# Designing a minibinder against an InsH transposase domain

The target was a bacterial protein containing the N-terminal domain of the transposase InsH. Its binding site was mostly helical and combined nonpolar patches with polar and charged side chains.

Target sequence: MRQTINPQMQLGEVDISAITFNPKSRDDIPRLLRGLQHIWITPDLRHRVFQVLENIIPASRHNGRPGMDLWNILVFGTLRLVTNCDYDRLQELANEHGTLRKMLGHGPYCTHTYHIQTLQDNISLFTPEILDQINQVTVDAGHQLVKKKMSRYMAVPIRS

Starting binder: QEEEEEEEEEAYQLFEEFQQIDDRIKRDDDDDDDEDDRRRRMKRRLLALLKNLDLIYEISERDQ

Backbone model:
């Protein structure tokens, strides 16, 4: 029996936590999607990453846009970087790549397709500043994990 | 126990890798000569991000 899923794990028609990857894959797209999955399913990371996106992307560009629109900017922006593909290839991936479509929240019968202009618009909003601030979020999270483990190790030697 | 010692070694290695990533963030330079160099630097930062996420996830899974 699968664990009950936190409703915040759902994006569109997809439970992001249920997406599976080859855990040993070193191909660029599966590795990217696994990292994006990790952000989505970790509430503190997801919250802080969305804060970065909301703070940097102009309100006029996401006013009335749901969280999925900001997520798409992150997904397509990082996809462009990791694949170095032109927009025709990126469109093919967005419309035909099964696991990528799951990460974008499309269920198996979803007929939504992406136009080139939509990809260009999303990717143009993913800036070096966003990437650098998201990196800071993950560095801070890692330091907190190390700090917590070092504190536990140094807390009290227990005689028993 | 052996598992806690391995976790400490991994935490120390993670700390060192996070320090390297932190240094790269602070190197966000103003000199952007051409698109290929900027794209290459951003891809490197993305790959570091993905490695960082993998390490964080690994450690978080053990705590659950």
């Amino acid at each position: 029996m699968r664990q009950t899923i936190n409703p915040q794990m759902q994006l569109g028609e997809v439970d992001i936590s249920a997406i599976t990857f080859n855990p040993k894959s070193r191909d660029d797209i599966p590795r990217l999607l696994r990292g994006l999955q990790h952000i989505w399913i970790t509430p503190d990371l997801r919250h802080r990453v969305f804060q970065v996106l909301e703070n940097i992307i102009p309100a006029s560009r996401h006013n009335g846009r749901p969280g999925m629109d900001l997520w798409n900017i992150l997904v397509f922006g990082t996809l462009r970087l990791v694949t170095n593909c032109d927009y025709d290839r990126l469109q093919e991936l967005a419309n035909e790549h099964g696991t990528l479509r799951k990460m974008l929240g499309h269920g198996p019968y979803c007929t939504h397709t992406y136009h080139i202009q939509t990809l260009q618009d999303n990717i143009s909003l993913f800036t070096p500043e966003i990437l650098d601030q998201i990196n800071q979020v993950t560095v801070d999270a890692g330091h907190q994990l190390v700090k917590k483990k070092m504190s536990r190790y140094m807390a009290v030697p227990i005689r028993s | 126990q052996e598992e806690e010692e391995e976790e400490e070694e991994e935490a120390y290695q993670l700390f060192e890798e996070f320090q390297q990533i932190d240094d790269r963030i602070k190197r966000d330079d103003d000199d952007d000569d051409d698109e290929d160099d900027r794209r290459r630097r951003m891809k490197r930062r993305l790959l570091a991000l993905l490695k960082n996420l993998d390490l964080i996830y690994e450690i978080s899974e053990r705590d659950q």

The 64-residue binder laid its first helix along the target's Val139, His143, Val146 and Tyr153, and its second across Leu81, Thr138 and His38. Every structure and binding outcome here is a computed prediction, with no affinity experiment behind it. Each mutant was made from the best design so far, and mutations always refer to the binder.

## Mutant 1

With Glu8→Leu, Gln19→Glu and Lys43→Arg, predicted affinity was higher than the starting design's. Glu8 had touched only the target's Tyr153, whereas leucine also packed against Lys149 and Met150, whose long side chains offer nonpolar surface. Glu19 gained a hydrogen bond to target Gln136, and Arg43 kept the salt bridge to target Asp28. Any of these could have helped, and all were carried forward.

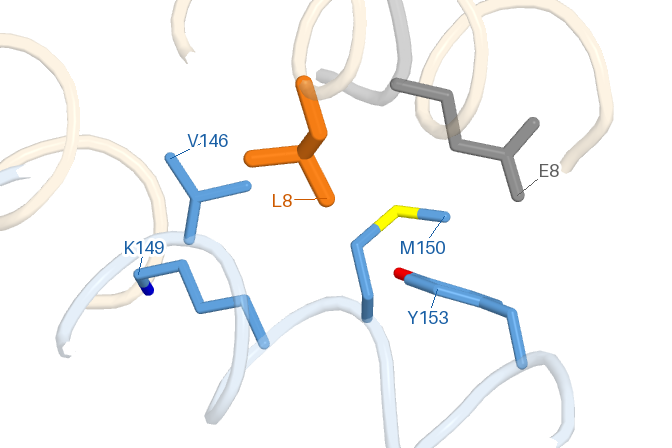
Glu8→Leu beside target Val146, Lys149, Met150 and Tyr153, with the old side chain gray, the new one orange and target residues blue. Each close-up shows one of several predicted models, with close polar atoms joined by dashes; some don't hold up in repeat predictions, and the text doesn't count them.

## Mutant 2

The Tyr12→Gln, Leu46→His mutant was expected to bind far more weakly than the best design so far, and was dropped. Gln12 lost tyrosine's contact with target His143. His46 retained leucine's neighbors, the target's Thr78, Leu81 and Val82, but burying a polar ring in this largely nonpolar patch was plausibly costly.

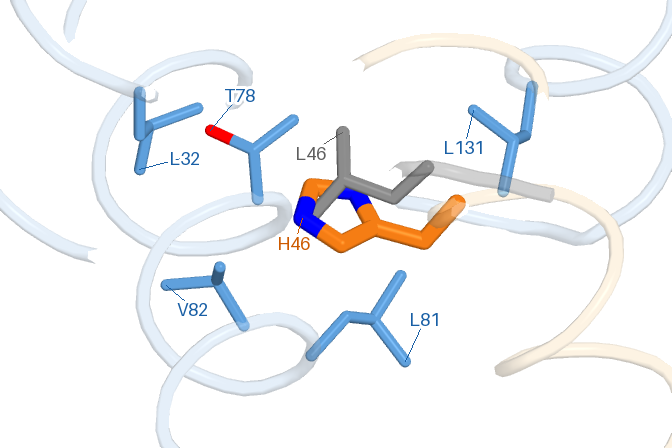
Leu46→His among target Leu32, Thr78, Leu81, Val82 and Leu131.

## Mutant 3

When the binder took on Glu9→Gln, Tyr12→Phe, Lys26→Glu and Tyr57→Leu, its modelled engagement was roughly preserved. Gln9 and Leu57 kept their target partners, Met150 and His38. Phe12 added packing against target Lys147, while Glu26 brought a negative charge near target Asp132. Gains and losses may have cancelled, and none of the mutations was kept.

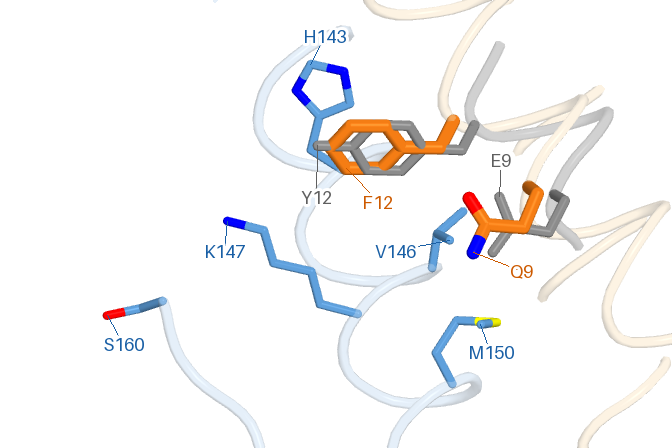
Tyr12→Phe and Glu9→Gln near target His143, Val146, Lys147 and Met150.

## Mutant 4

Glu4→Gly, Phe15→Tyr and Leu49→Arg gave a far lower predicted affinity and were discarded. The complex could not be modelled reliably, leaving only the old contacts as clues. Glu4 had hydrogen-bonded to target Tyr153, Phe15 had covered target Gly142, His143 and Val146, and Leu49 had packed against target Ile134, Asn135 and Thr138. Glycine can destabilize a helix, and a hydroxyl or charge is costly to bury, so each mutation was suspect.

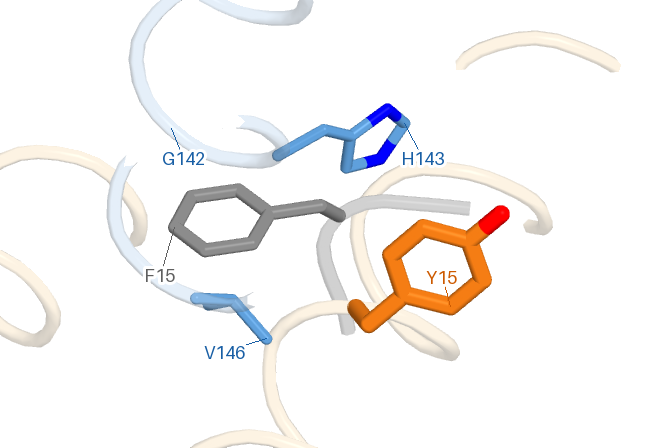
Phe15→Tyr with target Gly142, His143 and Val146.

## Mutant 5

The Asp22→Arg, Asp63→Ala mutant was expected to bind more strongly, and became the best design so far. Asp22 had sat near the target's like-charged Asp132; arginine removed that repulsion and hydrogen-bonded to Gln136 instead of Asn135. Ala63 gave up salt bridges to target Lys149 and Arg152. Charge relief was a plausible explanation, although the binder also shifted, bringing its Glu7 into a salt bridge with Lys149.

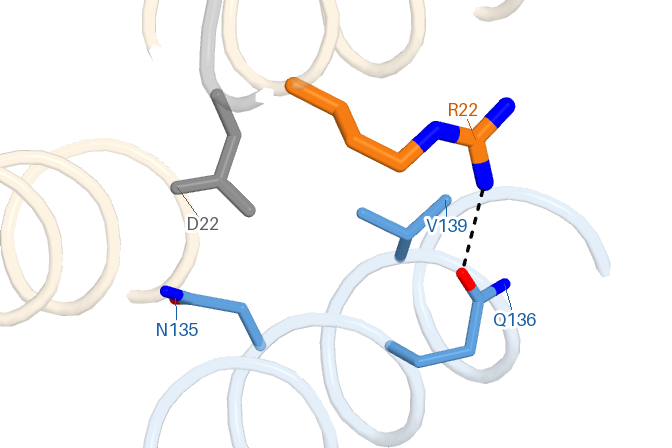
Asp22→Arg beside target Asn135, Gln136 and Val139.

## Mutant 6

With Tyr12→Trp, Phe15→Ile and Leu46→Ala, computed engagement stayed about level, and the mutant was set aside. Trp12 lay against target Met150, as tyrosine had in the shifted pose, and Ile15 still touched target His143. Ala46 kept target Leu81 but lost Thr78 and Leu131, so a small nonpolar residue seemed tolerable in this combination.

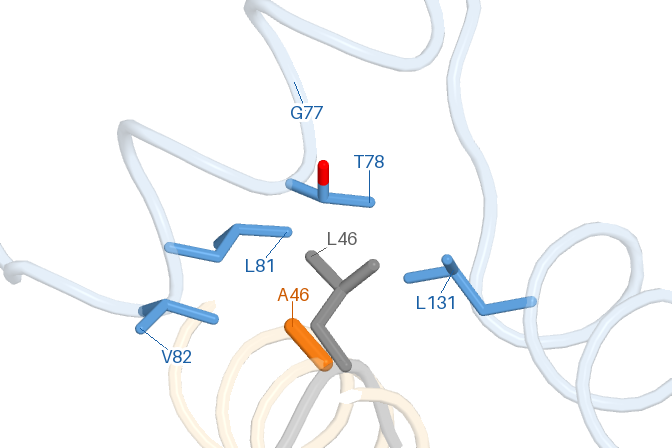
Leu46→Ala facing target Gly77, Thr78, Leu81, Val82 and Leu131.

## Mutant 7

For Glu16→Ser with Ile56→His, predicted affinity was about the same, and neither was retained. Ser16 made a new hydrogen bond to target His143. His56 exchanged packing on target Thr138 and Gly142 for Leu45 and Ala141, and hydrogen-bonded to His38 as the binder shifted. That bond may have offset the cost of burying a polar ring.

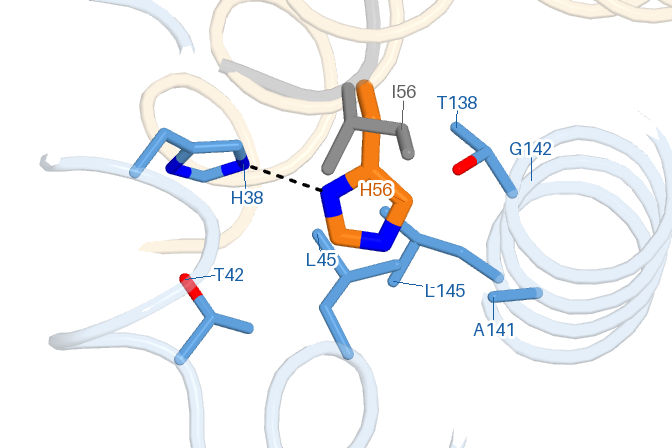
Ile56→His among target His38, Leu45, Thr138, Ala141, Gly142 and Leu145.

## Mutant 8

The Glu4→Ile, Glu7→Phe mutant was expected to bind on par with the best design so far, and was not kept. Ile4 rested on target Tyr153 just as glutamate had. Phe7 lost Glu7's salt bridge to target Lys149 and found no stable partner, so its ring added no lasting packing.

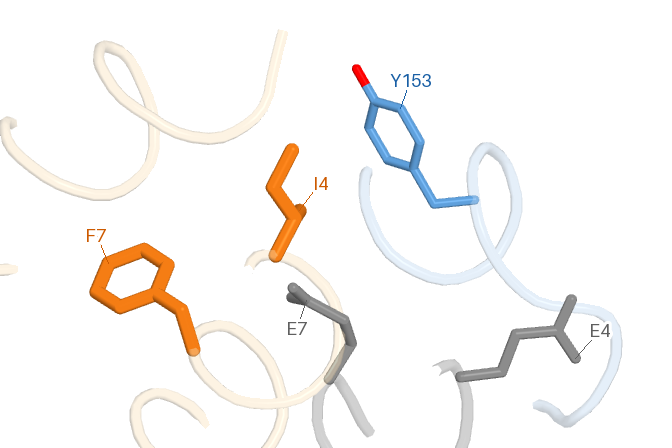
Glu7→Phe and Glu4→Ile near target Tyr153, with the old binder superimposed on the new pose.

## Mutant 9

When the binder took on Arg41→Lys and Ile56→Asp, its modelled engagement was impaired, and both were dropped. Lys41 lost arginine's contact with target Pro128. Asp56 hydrogen-bonded to the backbone of target Gly142 but gave up packing on Thr138, Gly142 and Leu145. A short, charged side chain probably suited this nonpolar surface poorly.

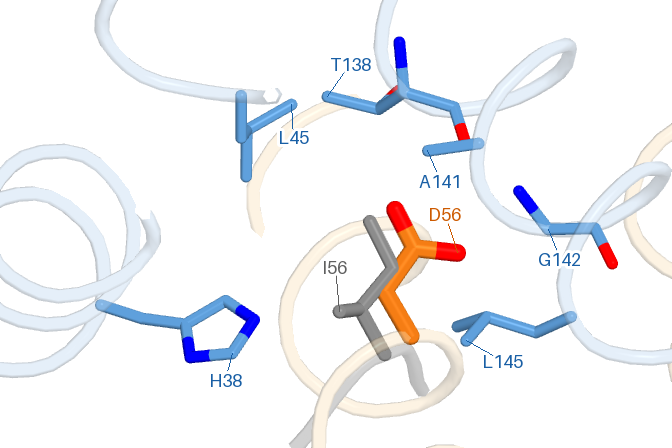
Ile56→Asp among target His38, Thr138, Ala141, Gly142 and Leu145.

## Mutant 10

With Tyr12→Trp, Asn52→Leu, Asp54→Glu and Gln64→Pro, predicted affinity was higher, and all were carried forward. The binder shifted, and Trp12 left target Met150 to cover His143, Val146 and Lys147. Leu52 traded a hydrogen bond to target Thr138 for packing on Thr138 and Val139. Glu54, one carbon longer than aspartate, formed a salt bridge with target Arg31, which Asp54 had only grazed. Pro64 made just slight contact. The credit could not be divided among them.

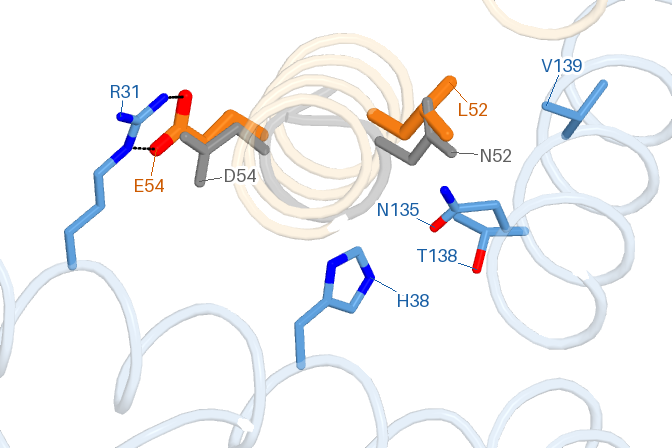
Asn52→Leu and Asp54→Glu with target Arg31, His38, Asn135, Thr138 and Val139.

## Mutant 11

The Met42→Phe, Leu46→Ile, Leu53→Lys, Ile56→Asp mutant was expected to bind far more weakly, and was discarded. No trustworthy binding arrangement emerged. Met42 and Leu46 had packed around target Leu81, Leu53 against Gly35 and Ile39, and Ile56 against Ala141 and Gly142. Reshaping the first pair while placing charges at the second probably disrupted the nonpolar face of the second helix.

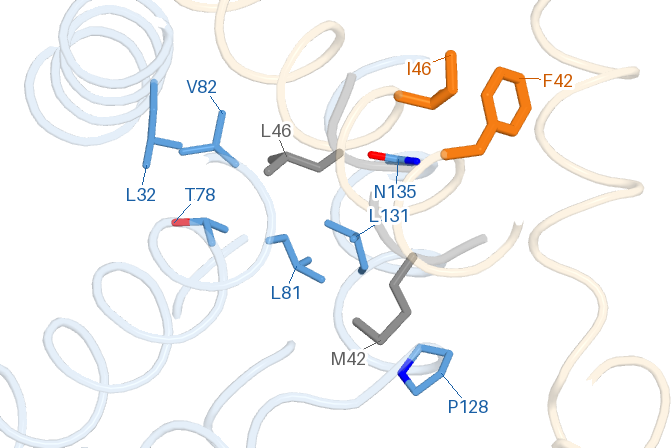
Met42→Phe and Leu46→Ile superimposed on the earlier pose, near target Thr78, Leu81, Val82, Pro128 and Leu131.

## Mutant 12

When the binder took on Leu8→Tyr, Glu19→Arg, Leu46→Asp and Leu49→Met, its computed engagement fell sharply, and none was kept. Tyr8 lost target Tyr153, Arg19 stayed against target Val139, and Met49 reached toward target Leu74, Thr78 and Leu131. Asp46 lost Thr78 and Val82 and put a charge beside the target's Leu81, making it a likely, though unproven, culprit.

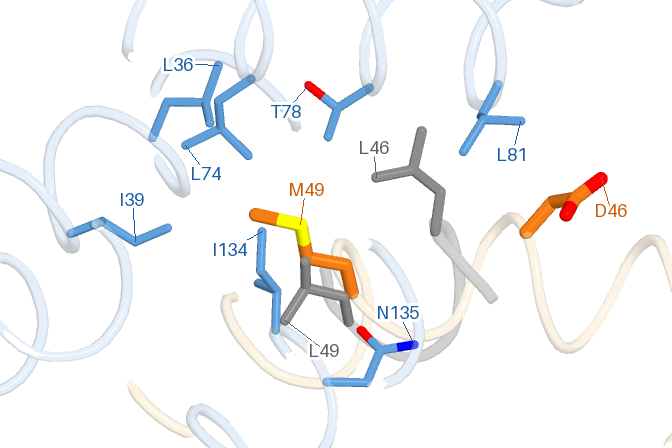
Leu49→Met and Leu46→Asp near target Leu74, Thr78, Leu81, Ile134 and Asn135.

## Mutant 13

For Glu4→Ile with Glu5→Ile, predicted affinity was lower, and the pair was dropped. Ile4 still packed on target Tyr153 but could not keep glutamate's hydrogen bond, while Ile5 moved from Tyr153 to Met150. Farther away, the binder's Arg22 lost its hold on target Asp132. These contacts did not clearly identify a cause.

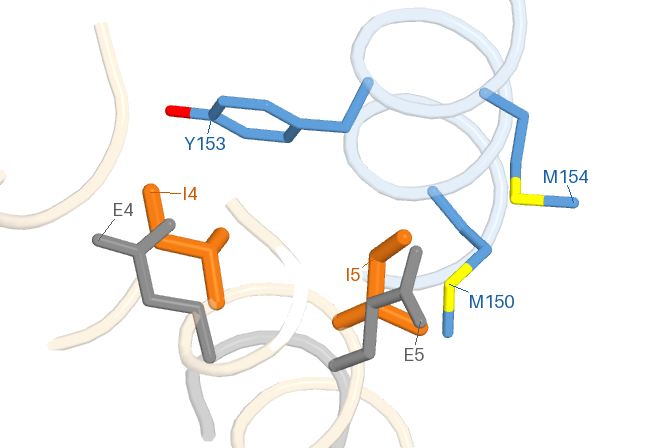
Glu5→Ile and Glu4→Ile beside target Met150, Tyr153 and Met154.

## Mutant 14

The Phe15→Ile, Lys26→Ile, Leu46→Ala mutant was expected to bind more weakly, and was set aside. Ile15 exchanged target Val146 for Val139, and Ala46 lost target Thr78 and Val82. Ile26 placed a nonpolar group against target Asp132, where lysine had offered a complementary charge. Since Ile15 and Ala46 had been tolerated in mutant 6, either Ile26 or the changed background may have mattered.

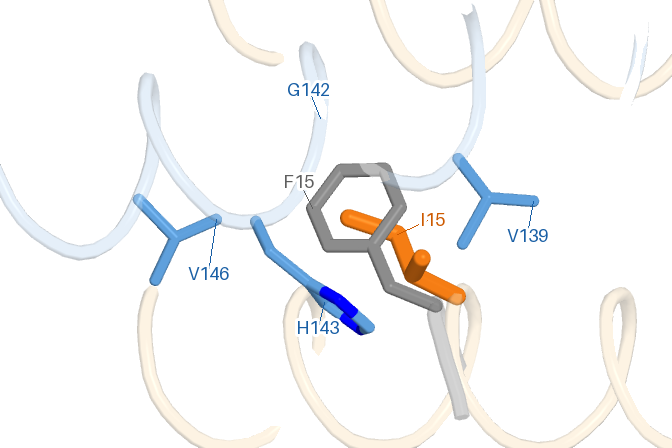
Phe15→Ile against target Val139, Gly142, His143 and Val146.

## Mutant 15

When the binder took on Ala48→Ile and Tyr57→Ile, its modelled engagement was enhanced, and both were carried forward. Ile48 brushed target Asn135, where alanine had lacked a steady partner. Ile57 packed against target Arg34 and His38, which tyrosine had only skimmed, and the binder's Glu61 gained a salt bridge to Arg34. The more compact side chain may have let this end of the helix fit more closely.

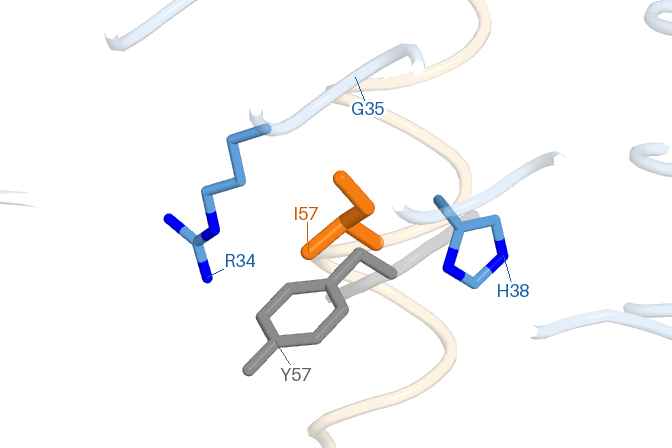
Tyr57→Ile beside target Arg34, Gly35 and His38.

## Mutant 16

With Phe15→His and Ile56→Met, predicted affinity was far lower, and neither was retained. His15 hydrogen-bonded to target His143 but lost Gly142 and Val146, and the binder's neighboring Trp12 slipped off His143 and Val146. Met56 kept target Ala141 and Gly142 but lost His38. The new hydrogen bond apparently could not repay so much lost packing.

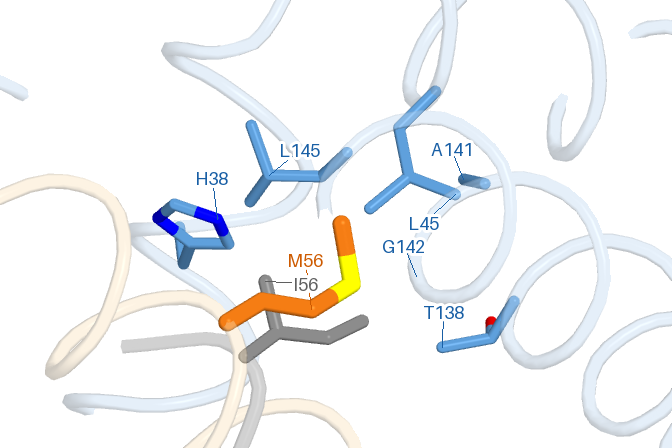
Ile56→Met among target His38, Thr138, Ala141, Gly142 and Leu145.

## Mutant 17

The Glu4→Ile, Glu19→Leu mutant was expected to bind more strongly, and both mutations were kept. Ile4 again packed on target Tyr153 without a hydrogen bond. Leu19 replaced a hydrogen bond to target Gln136 with packing on Gln136 and Val139, and the binder's Glu16 gained a hydrogen bond to target His143. Ile4 had appeared in mutants 8 and 13 without a predicted gain, so Leu19 was the likelier contributor, though it was never tested alone.

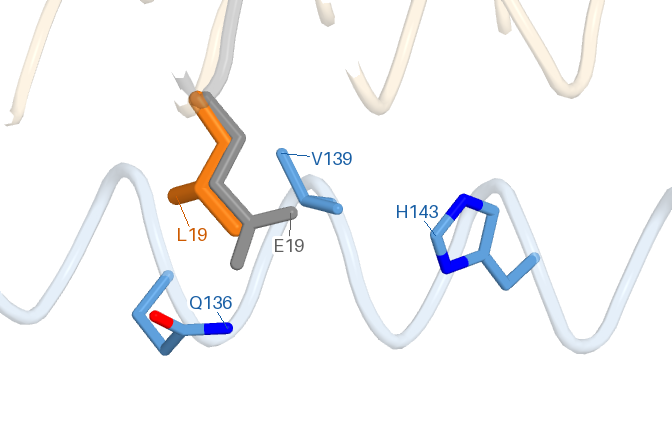
Glu19→Leu beside target Gln136, Val139 and His143.

## What the target wants from a binder

Mutant 17 was the best design overall, with a confidently modelled interface and far better predicted binding than the start.

Final binder: QEEIEEELEEAWQLFEEFLQIRDRIKRDDDDDDDEDDRRRRMRRRLLILLKLLELIIEISERAP

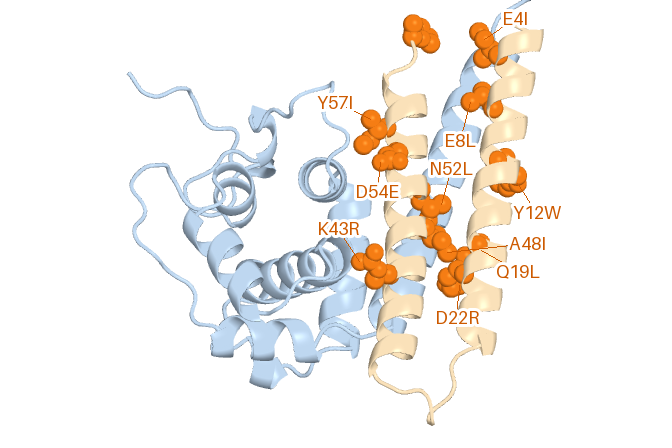
The final complex, with the target pale blue, the binder pale orange and side chains that differ from the start as orange spheres.

The predictions favored a nonpolar stripe on each binder helix, although mutations came in groups and individual preferences remain inferences. On the first helix, Leu8, Trp12, Phe15 and Leu19 covered the target from Tyr153 back to Gln136. On the second, Met42 and Leu46 packed around target Leu81, while Leu49, Leu52, Leu53 and Ile56 surrounded target Thr138 and compact Ile57 met His38.

At the edges, the predictions favored complementary charge, with Arg22 and Arg45 near the target's Asp132 and Glu54 reaching its Arg31. They argued against charged residues at binder positions 46, 49, 53 and 56, polar rings at 15 and 46, and giving up broad nonpolar packing for an isolated hydrogen bond.